Client: The target is a putative quinol monooxygenase from Nocardia yamanashiensis.

Target sequence: MRATFKQTIGAAAGREIHPRRLDFGEPCAAVAAEHRGGICWEERWFMPIQHIVTIQVAPGRAGDFAAAFEALKAVVEREDGCEQYDLLQNMVSPDTLVILERWAGQDLLDKHMRAEGAEHQSLIDALIALWAPGTTPSVLRFDS

Starting nanobody, numbered sequentially rather than by an antibody scheme: EVQLVESGGGLVQAGGSLRLSCVASGITIEGSYLAWYRQPPGNERDWVATISDLNTEYADSVKGRFTVSRDNAKNTLYLQMNSLEPEDTATYYCWDMDKLIWGQGTLVTVSS

A model of the two together, with the target as the first chain:
């Protein structure tokens, strides 16, 4: 089971902030108020999220995958919050590929993930067609 | 092998209701990150709703009318669709957001 970063932050902080009473022109007046916790709850929305996505491609298809990935990268790099979207290849096992992703915040990553099934569907399906039969991506997540 | 199979689509009058099902195999619905999408005839696929262990989210166009839920005992995801409009006519797909696996789709037609 995985908790979302937002809910984990809220649960760990144990405090309620009344948004309508805060001055939204200031992202957080909490530099002094956060001496006990060290983290303003609004600052957690700006923490980058890294994904390391490992994909097995069908034997000999890494070059085709790289070409299809270029088309996807061209649209994903223009999305709000995309800080990194790179394809790497395992030199020892050339049909093992890795996508390195970094996203500025959870809401922006969520928007990207919804787009994978919608406006980016054909680009994503082109990649799926090339991975090894019966496999699915392996995703590691890091909050930094 | 993960497989998602949708059912429950059909013809319904405007204002009516319909309940879609997505039966999963190869995964346990509990703990999975799943979504409903729809593809209107001749159009791109649109996101409808997402369910995870923590929350549910809805596209603005369906908020208040559609409810996503699951029954862990039946390993089944549901989409309850109320107050249907002709614009809701589409093929509806179940999607695993982590594994990137689609179901086959079920057609919903809403007549005026």
């Amino acid at each position: 089971m995985r908790a979302t970063f937002k809910q984990t932050i809220g649960a760990a902080a144990g405090r309620e902030i009344h948004p309508r009473r805060l001055d939204f022109g200031e992202p957080c007046a909490a530099v002094a108020a956060e001496h006990r916790g060290g983290i303003c709850w609004e600052e957690r929305w700006f923490m980058p999220i890294q994904h390391i996505v490992t994909i097995q491609v069908a034997p000999g298809r890494a070059g085709d995958f790289a070409a299809a990935f270029e088309a996807l990268k061209a649209v994903v790099e223009r999305e709000d919050g995309c800080e990194q979207y790179d394809l790497l290849q395992n030199m020892v096992s050339p049909d093992t590929l890795v996508i390195l992703e970094r996203w500025a915040g959870q809401d922006l990553l969520d928007k990207h993930m919804r787009a994978e099934g919608a406006e980016h569907q054909s680009l994503i399906d082109a990649l799926i067609a090339l991975w090894a039969p019966g496999t699915t991506p392996s995703v590691l997540r890091f909050d930094s | 092998e993960v497989q998602l199979v949708e059912s429950g689509g059909g013809l319904v009058q405007a204002g009516g209701s319909l309940r879609l099902s997505c039966v999963a195999s190869g995964i346990t619905i509990e703990g999975s990150y799943l979504a409903w999408y729809r593809q209107p005839p001749g159009n791109e696929r649109d996101w409808v709703a997402t369910i995870s262990d923590l929350n549910t989210e809805y596209a603005d166009s369906v908020k208040g009318r559609f409810t996503v839920s699951r029954d862990n005992a039946k390993n089944t995801l549901y989409l309850q669709m109320n107050s249907l409009e002709p614009e809701d006519t589409a093929t509806y797909y179940c999607w695993d957001m982590d594994k990137l696996i689609w179901g086959q789709g079920t057609l919903v037609t809403v007549s005026s």

Consultant: All structures here are models, and every effect on binding is computed from them rather than measured.

Client: The first step makes Asp98→Ser and Ile101→Val in the binder's CDR3. Asp98 grazes target Met113 and Pro137, while Ile101 rests against Thr136. What happens?

Consultant: Predicted binding is weaker. The binder shifts, Ser98 only skims target Pro137 and Val139, Val101 hardly reaches Thr136, and binder Met97 loses target Arg114. The shorter side chains may fill the interface less well.

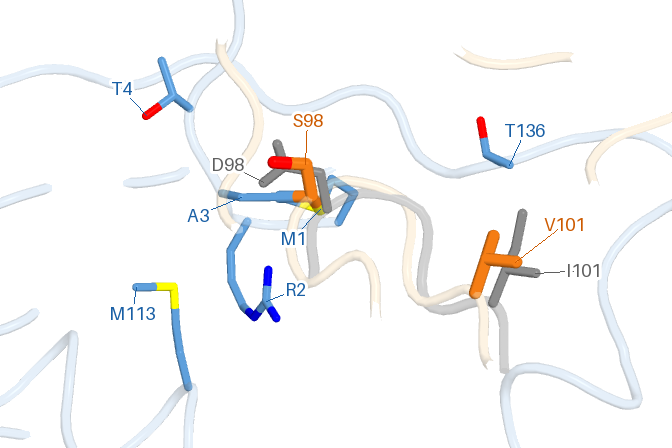
Asp98→Ser and Ile101→Val near target Met113 and Thr136, with old side chains gray, new ones orange and target residues blue. These views use one predicted model apiece and draw its polar contacts as dashes; the text counts only contacts that most of the models share.

Client: Back on the starting design, what about Asp53→Glu and Lys99→Met? Asp53, in CDR2, has no stable partner, and Lys99, in CDR3, touches target Thr136.

Consultant: Computed binding goes down sharply. Glu53 finds no partner either and Met99 keeps Thr136, so the contacts don't explain the drop.

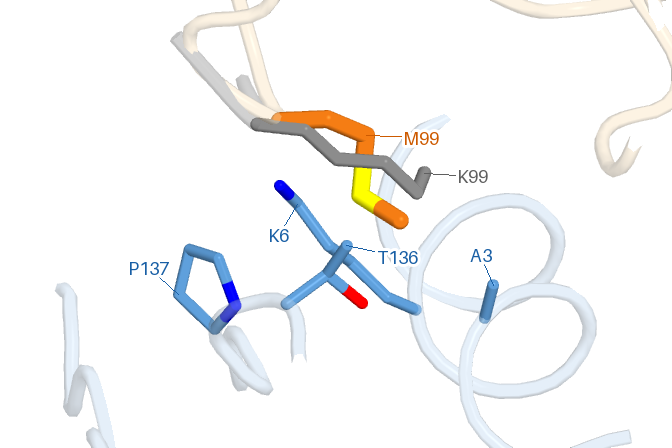
Lys99→Met near target Thr136 and Pro137, with the old binder overlaid on the new pose.

Client: Next come Tyr33→Trp and Leu54→Asn. Tyr33, in CDR1, lies against target Met113, and Leu54, in CDR2, makes no lasting contact.

Consultant: The calculation strongly disfavors them. The binder moves, and Trp33 leaves Met113 to brush target Gln106 and Asp110, while Asn54 stays unengaged. The larger ring may not fit where tyrosine does.

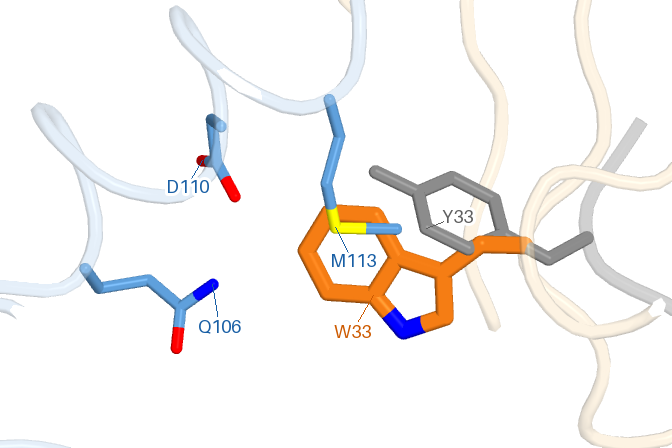
Tyr33→Trp with target Gln106, Asp110 and Met113.

Client: And Thr28→Ser in CDR1 with Leu54→Tyr? Neither old residue holds on to the target.

Consultant: This variant is less likely to bind, by the model. Ser28 stays free, but Tyr54 meets target Gln106 and hydrogen-bonds to Arg141. In the shifted pose, binder Tyr33 and Asn55 also gain hydrogen bonds, while binder Glu57 nears target Asp107. That repulsion might offset the gains.

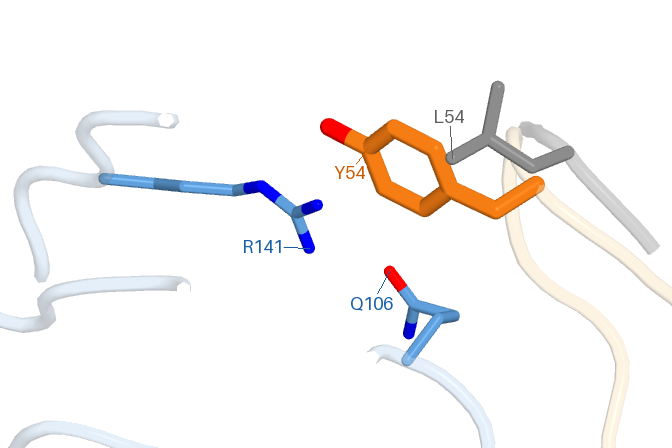
Leu54→Tyr with target Gln106 and Arg141, with the old binder overlaid on the new pose.

Client: What if Tyr33→Leu replaces the ring on target Met113, and Asp53→His changes that unengaged CDR2 residue?

Consultant: Predicted binding is much weaker, and the model cannot place the binder reliably. Losing the aromatic ring is a plausible cause, though His53 could contribute.

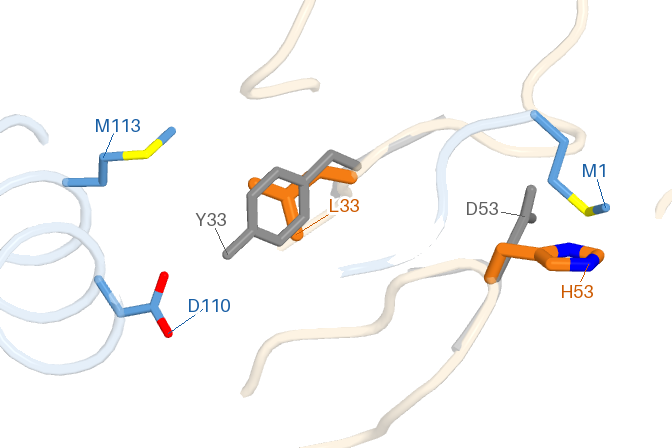
Tyr33→Leu and Asp53→His, overlaid on the earlier pose, near target Asp110 and Met113.

Client: Now Trp95→Thr and Met97→Val in CDR3. Trp95 lightly touches target Gly117 and Ile128, and Met97 sits against Met113 and Arg114.

Consultant: They are computed to be very unfavorable, with no dependable binding geometry. Both new side chains are short and branched, so they may fail to reach the target helix or to support the loop.

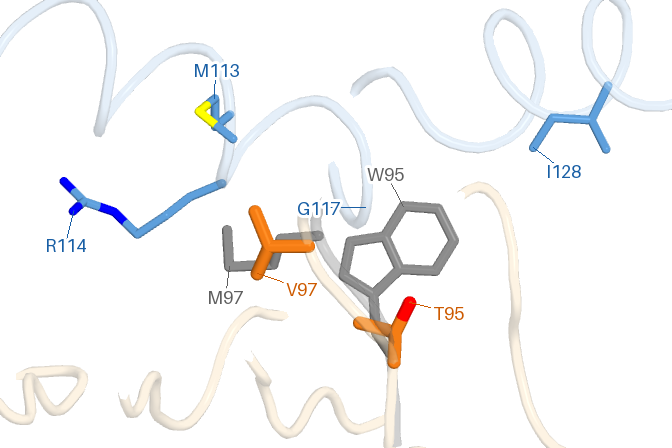
Trp95→Thr and Met97→Val, overlaid on the earlier pose, near target Met113, Arg114, Gly117 and Ile128.

Client: How about Leu54→Ile and Leu100→Ile? Leu54 has no partner, while Leu100, in CDR3, nestles against target Ile128 and Trp131.

Consultant: Computed binding falls a long way. The pose changes, yet Ile100 keeps both partners and adds target Pro137, and Ile54 stays free. The contacts give no clear reason.

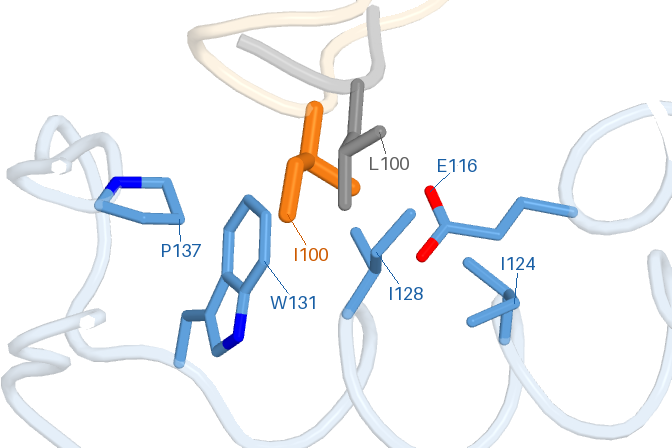
Leu100→Ile with target Ile128, Trp131 and Pro137.

Client: Then Asp53→Glu with Met97→Glu, changing the unengaged aspartate and the methionine on target Met113 and Arg114?

Consultant: The binder is far less likely to bind, by the model, and its position is uncertain. A charge beside Met113 could be costly, but Glu53 also appears in an earlier large drop, so the blame is unclear.

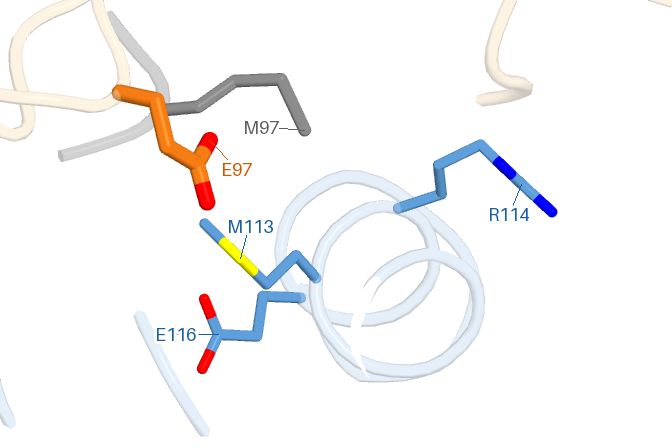
Met97→Glu, overlaid on the earlier pose, near target Met113, Arg114 and Glu116.

Client: Consider Glu57→Lys and Asp98→Gly. Glu57, in CDR2, forms a salt bridge with target Arg114, close to the like-charged Asp110. Asp98 has its faint contacts with Met113 and Pro137.

Consultant: The pair is heavily disfavored by the calculation, and no reliable pose emerges. Lysine would put a positive charge near Arg114, and glycine may loosen CDR3.

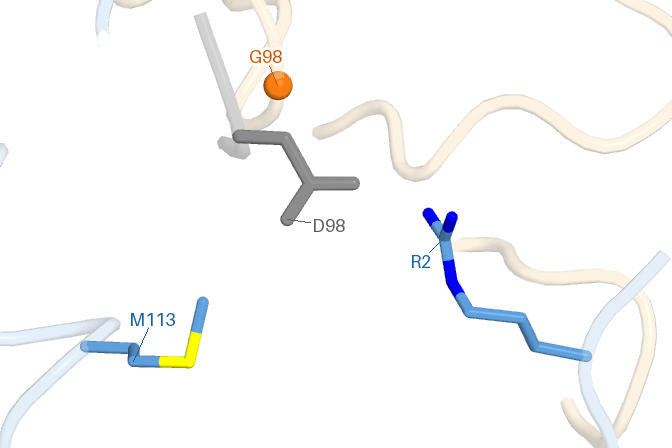
Asp98→Gly, overlaid on the earlier pose, near target Arg2 and Met113.

Client: What about Glu57→Asp and Asp98→Tyr, at the same salt bridge and the same glancing contact?

Consultant: Predicted binding is stronger, and this becomes the working design. The binder shifts, Asp57 has no steady partner, and Tyr98 settles against target His51, Met113 and Val139. The ring probably covers surface that aspartate leaves open, though the two edits aren't separated.

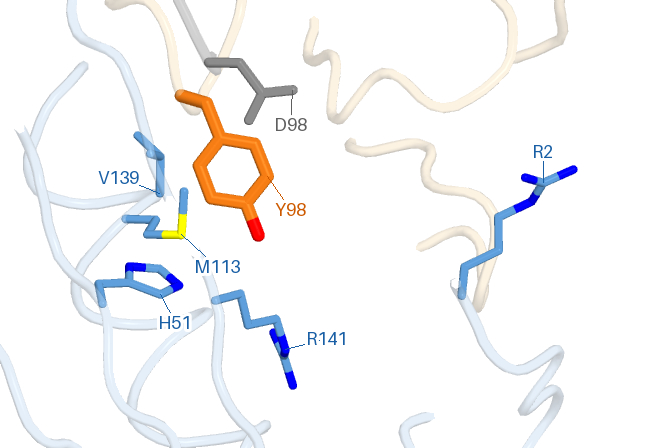
Asp98→Tyr with target His51, Met113 and Val139.

Client: On that design come Asp53→Phe and Tyr58→Ser, both at CDR2 positions without stable target contact.

Consultant: Computed binding goes down. Neither new residue engages the target, although in the altered pose binder Tyr98 hydrogen-bonds to target His51, and binder Lys99 to the backbone of target Pro137. An effect on the binder's own structure is possible, but these contacts don't show the cause.

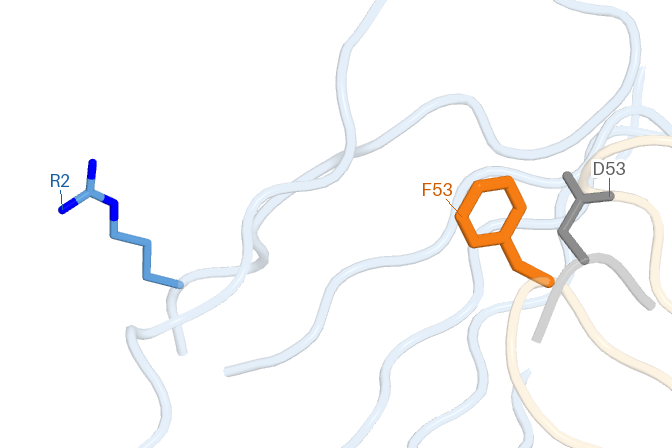
Asp53→Phe with target Arg2.

Client: Next are Thr56→Ile and Leu100→Tyr. Thr56, in CDR2, has no partner, and Leu100 now rests only on target Trp131.

Consultant: The calculation favors them, and both join the working design. With a shift in pose, Tyr100 lies against target Glu116, Ile124, Ile128, Trp131 and Pro137, and hydrogen-bonds to Glu116. A ring with a polar tip seems suited to this greasy patch with an acidic edge. Ile56 makes no lasting contact, and its share is unknown.

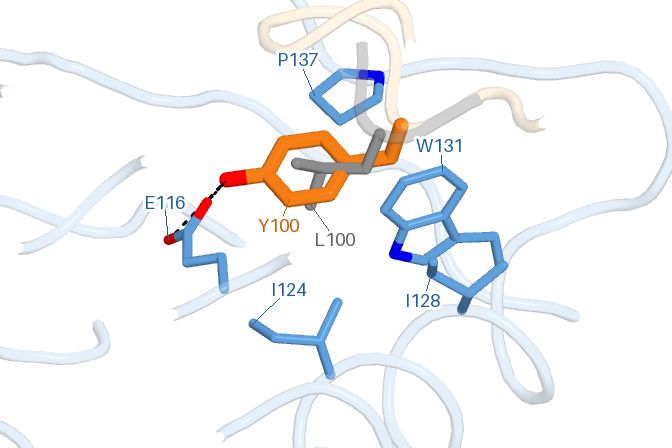
Leu100→Tyr with target Glu116, Ile124, Ile128, Trp131 and Pro137.

Client: And Asp57→Lys with Tyr100→Phe? In the working design, Asp57 now pairs with target Arg114 near Asp110, and Tyr100 has the contacts you just described.

Consultant: Predicted binding is far weaker, with no trustworthy placement. Phenylalanine lacks the hydroxyl that bonds to target Glu116, and lysine again reverses the charge facing Arg114. Either could be responsible.

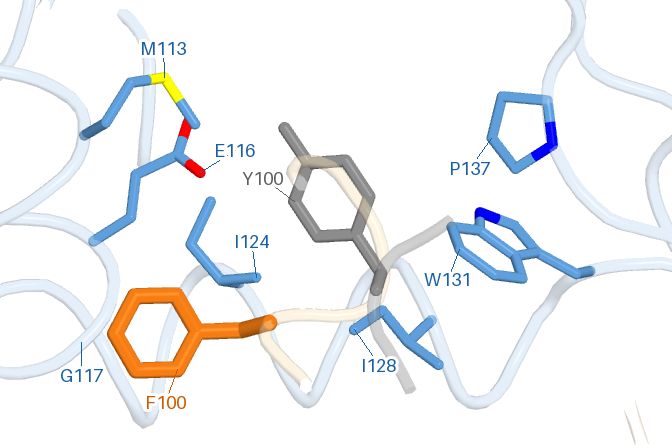
Tyr100→Phe with target Glu116, Ile124, Ile128 and Trp131.

Client: What of Tyr33→Ile and Asp57→Gly? Tyr33 now hydrogen-bonds to target Asp110 as well as touching Met113, and Asp57 has its salt bridge to Arg114.

Consultant: That combination is computed to be highly unfavorable, and the model settles on no clear pose. Neither replacement can make those polar interactions, which may help position the binder along the helix.

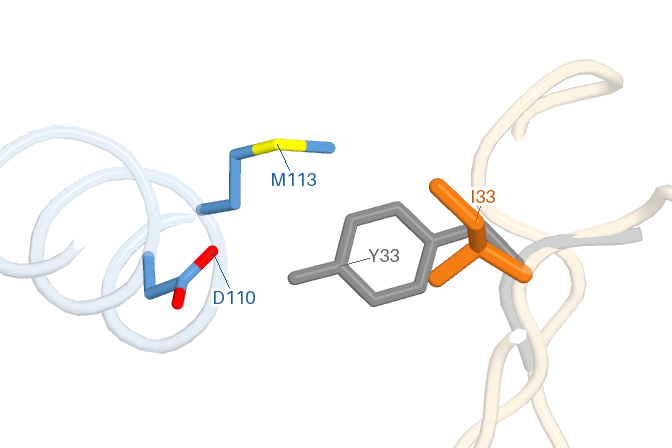
Tyr33→Ile, overlaid on the earlier pose, near target Asp110 and Met113.

Client: Now Tyr98→Glu and Tyr100→Leu. Tyr98 covers target His51, Met113 and Val139, and Tyr100 spans the patch from Glu116 to Trp131 and Pro137.

Consultant: The variant is less likely to bind, by the model. Glu98 turns to target Met1 and Arg2, hydrogen-bonding to their backbone, and Leu100 keeps only Ile128 and Trp131. Bonds to a chain end probably make a poor exchange for what the rings cover.

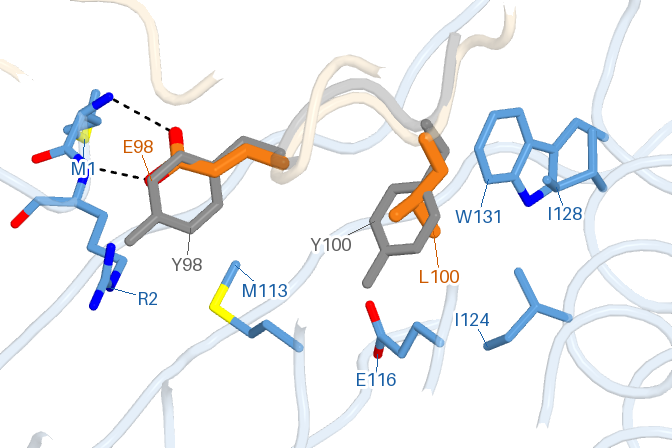
Tyr98→Glu and Tyr100→Leu with target Met1, Arg2, Ile128 and Trp131.

Client: How do Tyr98→Arg and Lys99→Arg fare? Tyr98 has those same partners, and Lys99 touches target Thr136.

Consultant: They are disfavored by the calculation. Arg98 keeps the tyrosine's partners, hydrogen-bonds to target His51 and forms salt bridges with target Glu101 and Glu116. Arg99 makes a backbone hydrogen bond to Thr136. However, the binder moves: its Tyr33 trades target Asp110 for His51 and Arg141, and its Arg45 loses target Gln121. That rearrangement, or the cost of burying a charge, may outweigh the new bonds.

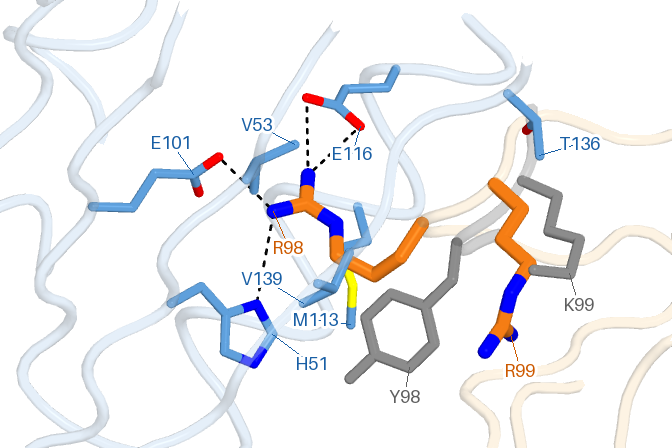
Tyr98→Arg and Lys99→Arg with target His51, Glu101, Glu116 and Thr136.

Client: And Tyr33→Arg with Ile101→Gln? Tyr33 engages target Asp110 and Met113, and Ile101 leans on target Thr136.

Consultant: Computed binding drops steeply. Arg33 forms a salt bridge with Asp110 but gives up Met113, and Gln101 has no steady partner. Binder Tyr98 also loses target His51 and Val139, and binder Lys99 loses Thr136. The salt bridge apparently cannot replace so much close packing.

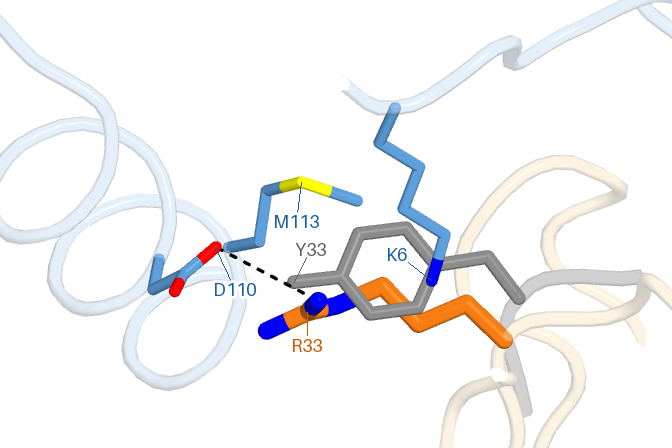
Tyr33→Arg with target Asp110 and Met113.

Client: Which design comes out best overall?

Consultant: The one carrying Thr56→Ile, Glu57→Asp, Asp98→Tyr and Leu100→Tyr. Its predicted binding is much stronger than the starting design's, and its interface is modelled with confidence.

Final sequence: EVQLVESGGGLVQAGGSLRLSCVASGITIEGSYLAWYRQPPGNERDWVATISDLNIDYADSVKGRFTVSRDNAKNTLYLQMNSLEPEDTATYYCWDMYKYIWGQGTLVTVSS

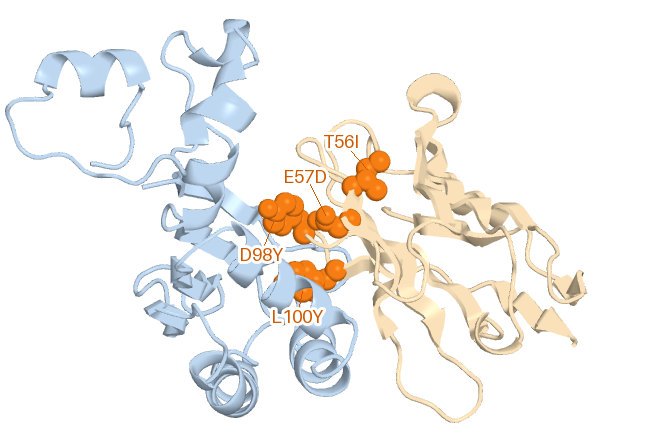
The final complex, with the target pale blue, the binder pale orange and side chains that differ from the start as orange spheres.

Client: So what does this target want from a binder?

Consultant: The predictions favor tyrosines at binder positions 98 and 100, the first covering target His51, Met113 and Val139, the second filling the Ile124, Ile128 and Trp131 patch while bonding to Glu116. They also favor keeping binder Tyr33 and Met97 against target Met113, an acidic residue at 57 near target Arg114, and binder Lys99 and Ile101 beside target Thr136. The framework residues Tyr37, Arg45, Trp47 and Trp102 meet the target from Arg114 to Gln121, though no step changes them.

The predictions argue against replacing Tyr33, shortening CDR3's contact residues, putting lysine or glycine at 57, or trading aromatic packing for charges. Extra hydrogen bonds alone don't ensure stronger computed binding, and variants at 53 and 54 all fare worse, although the original residues make no stable contact. Since the edits come in pairs, each single-position preference remains an inference.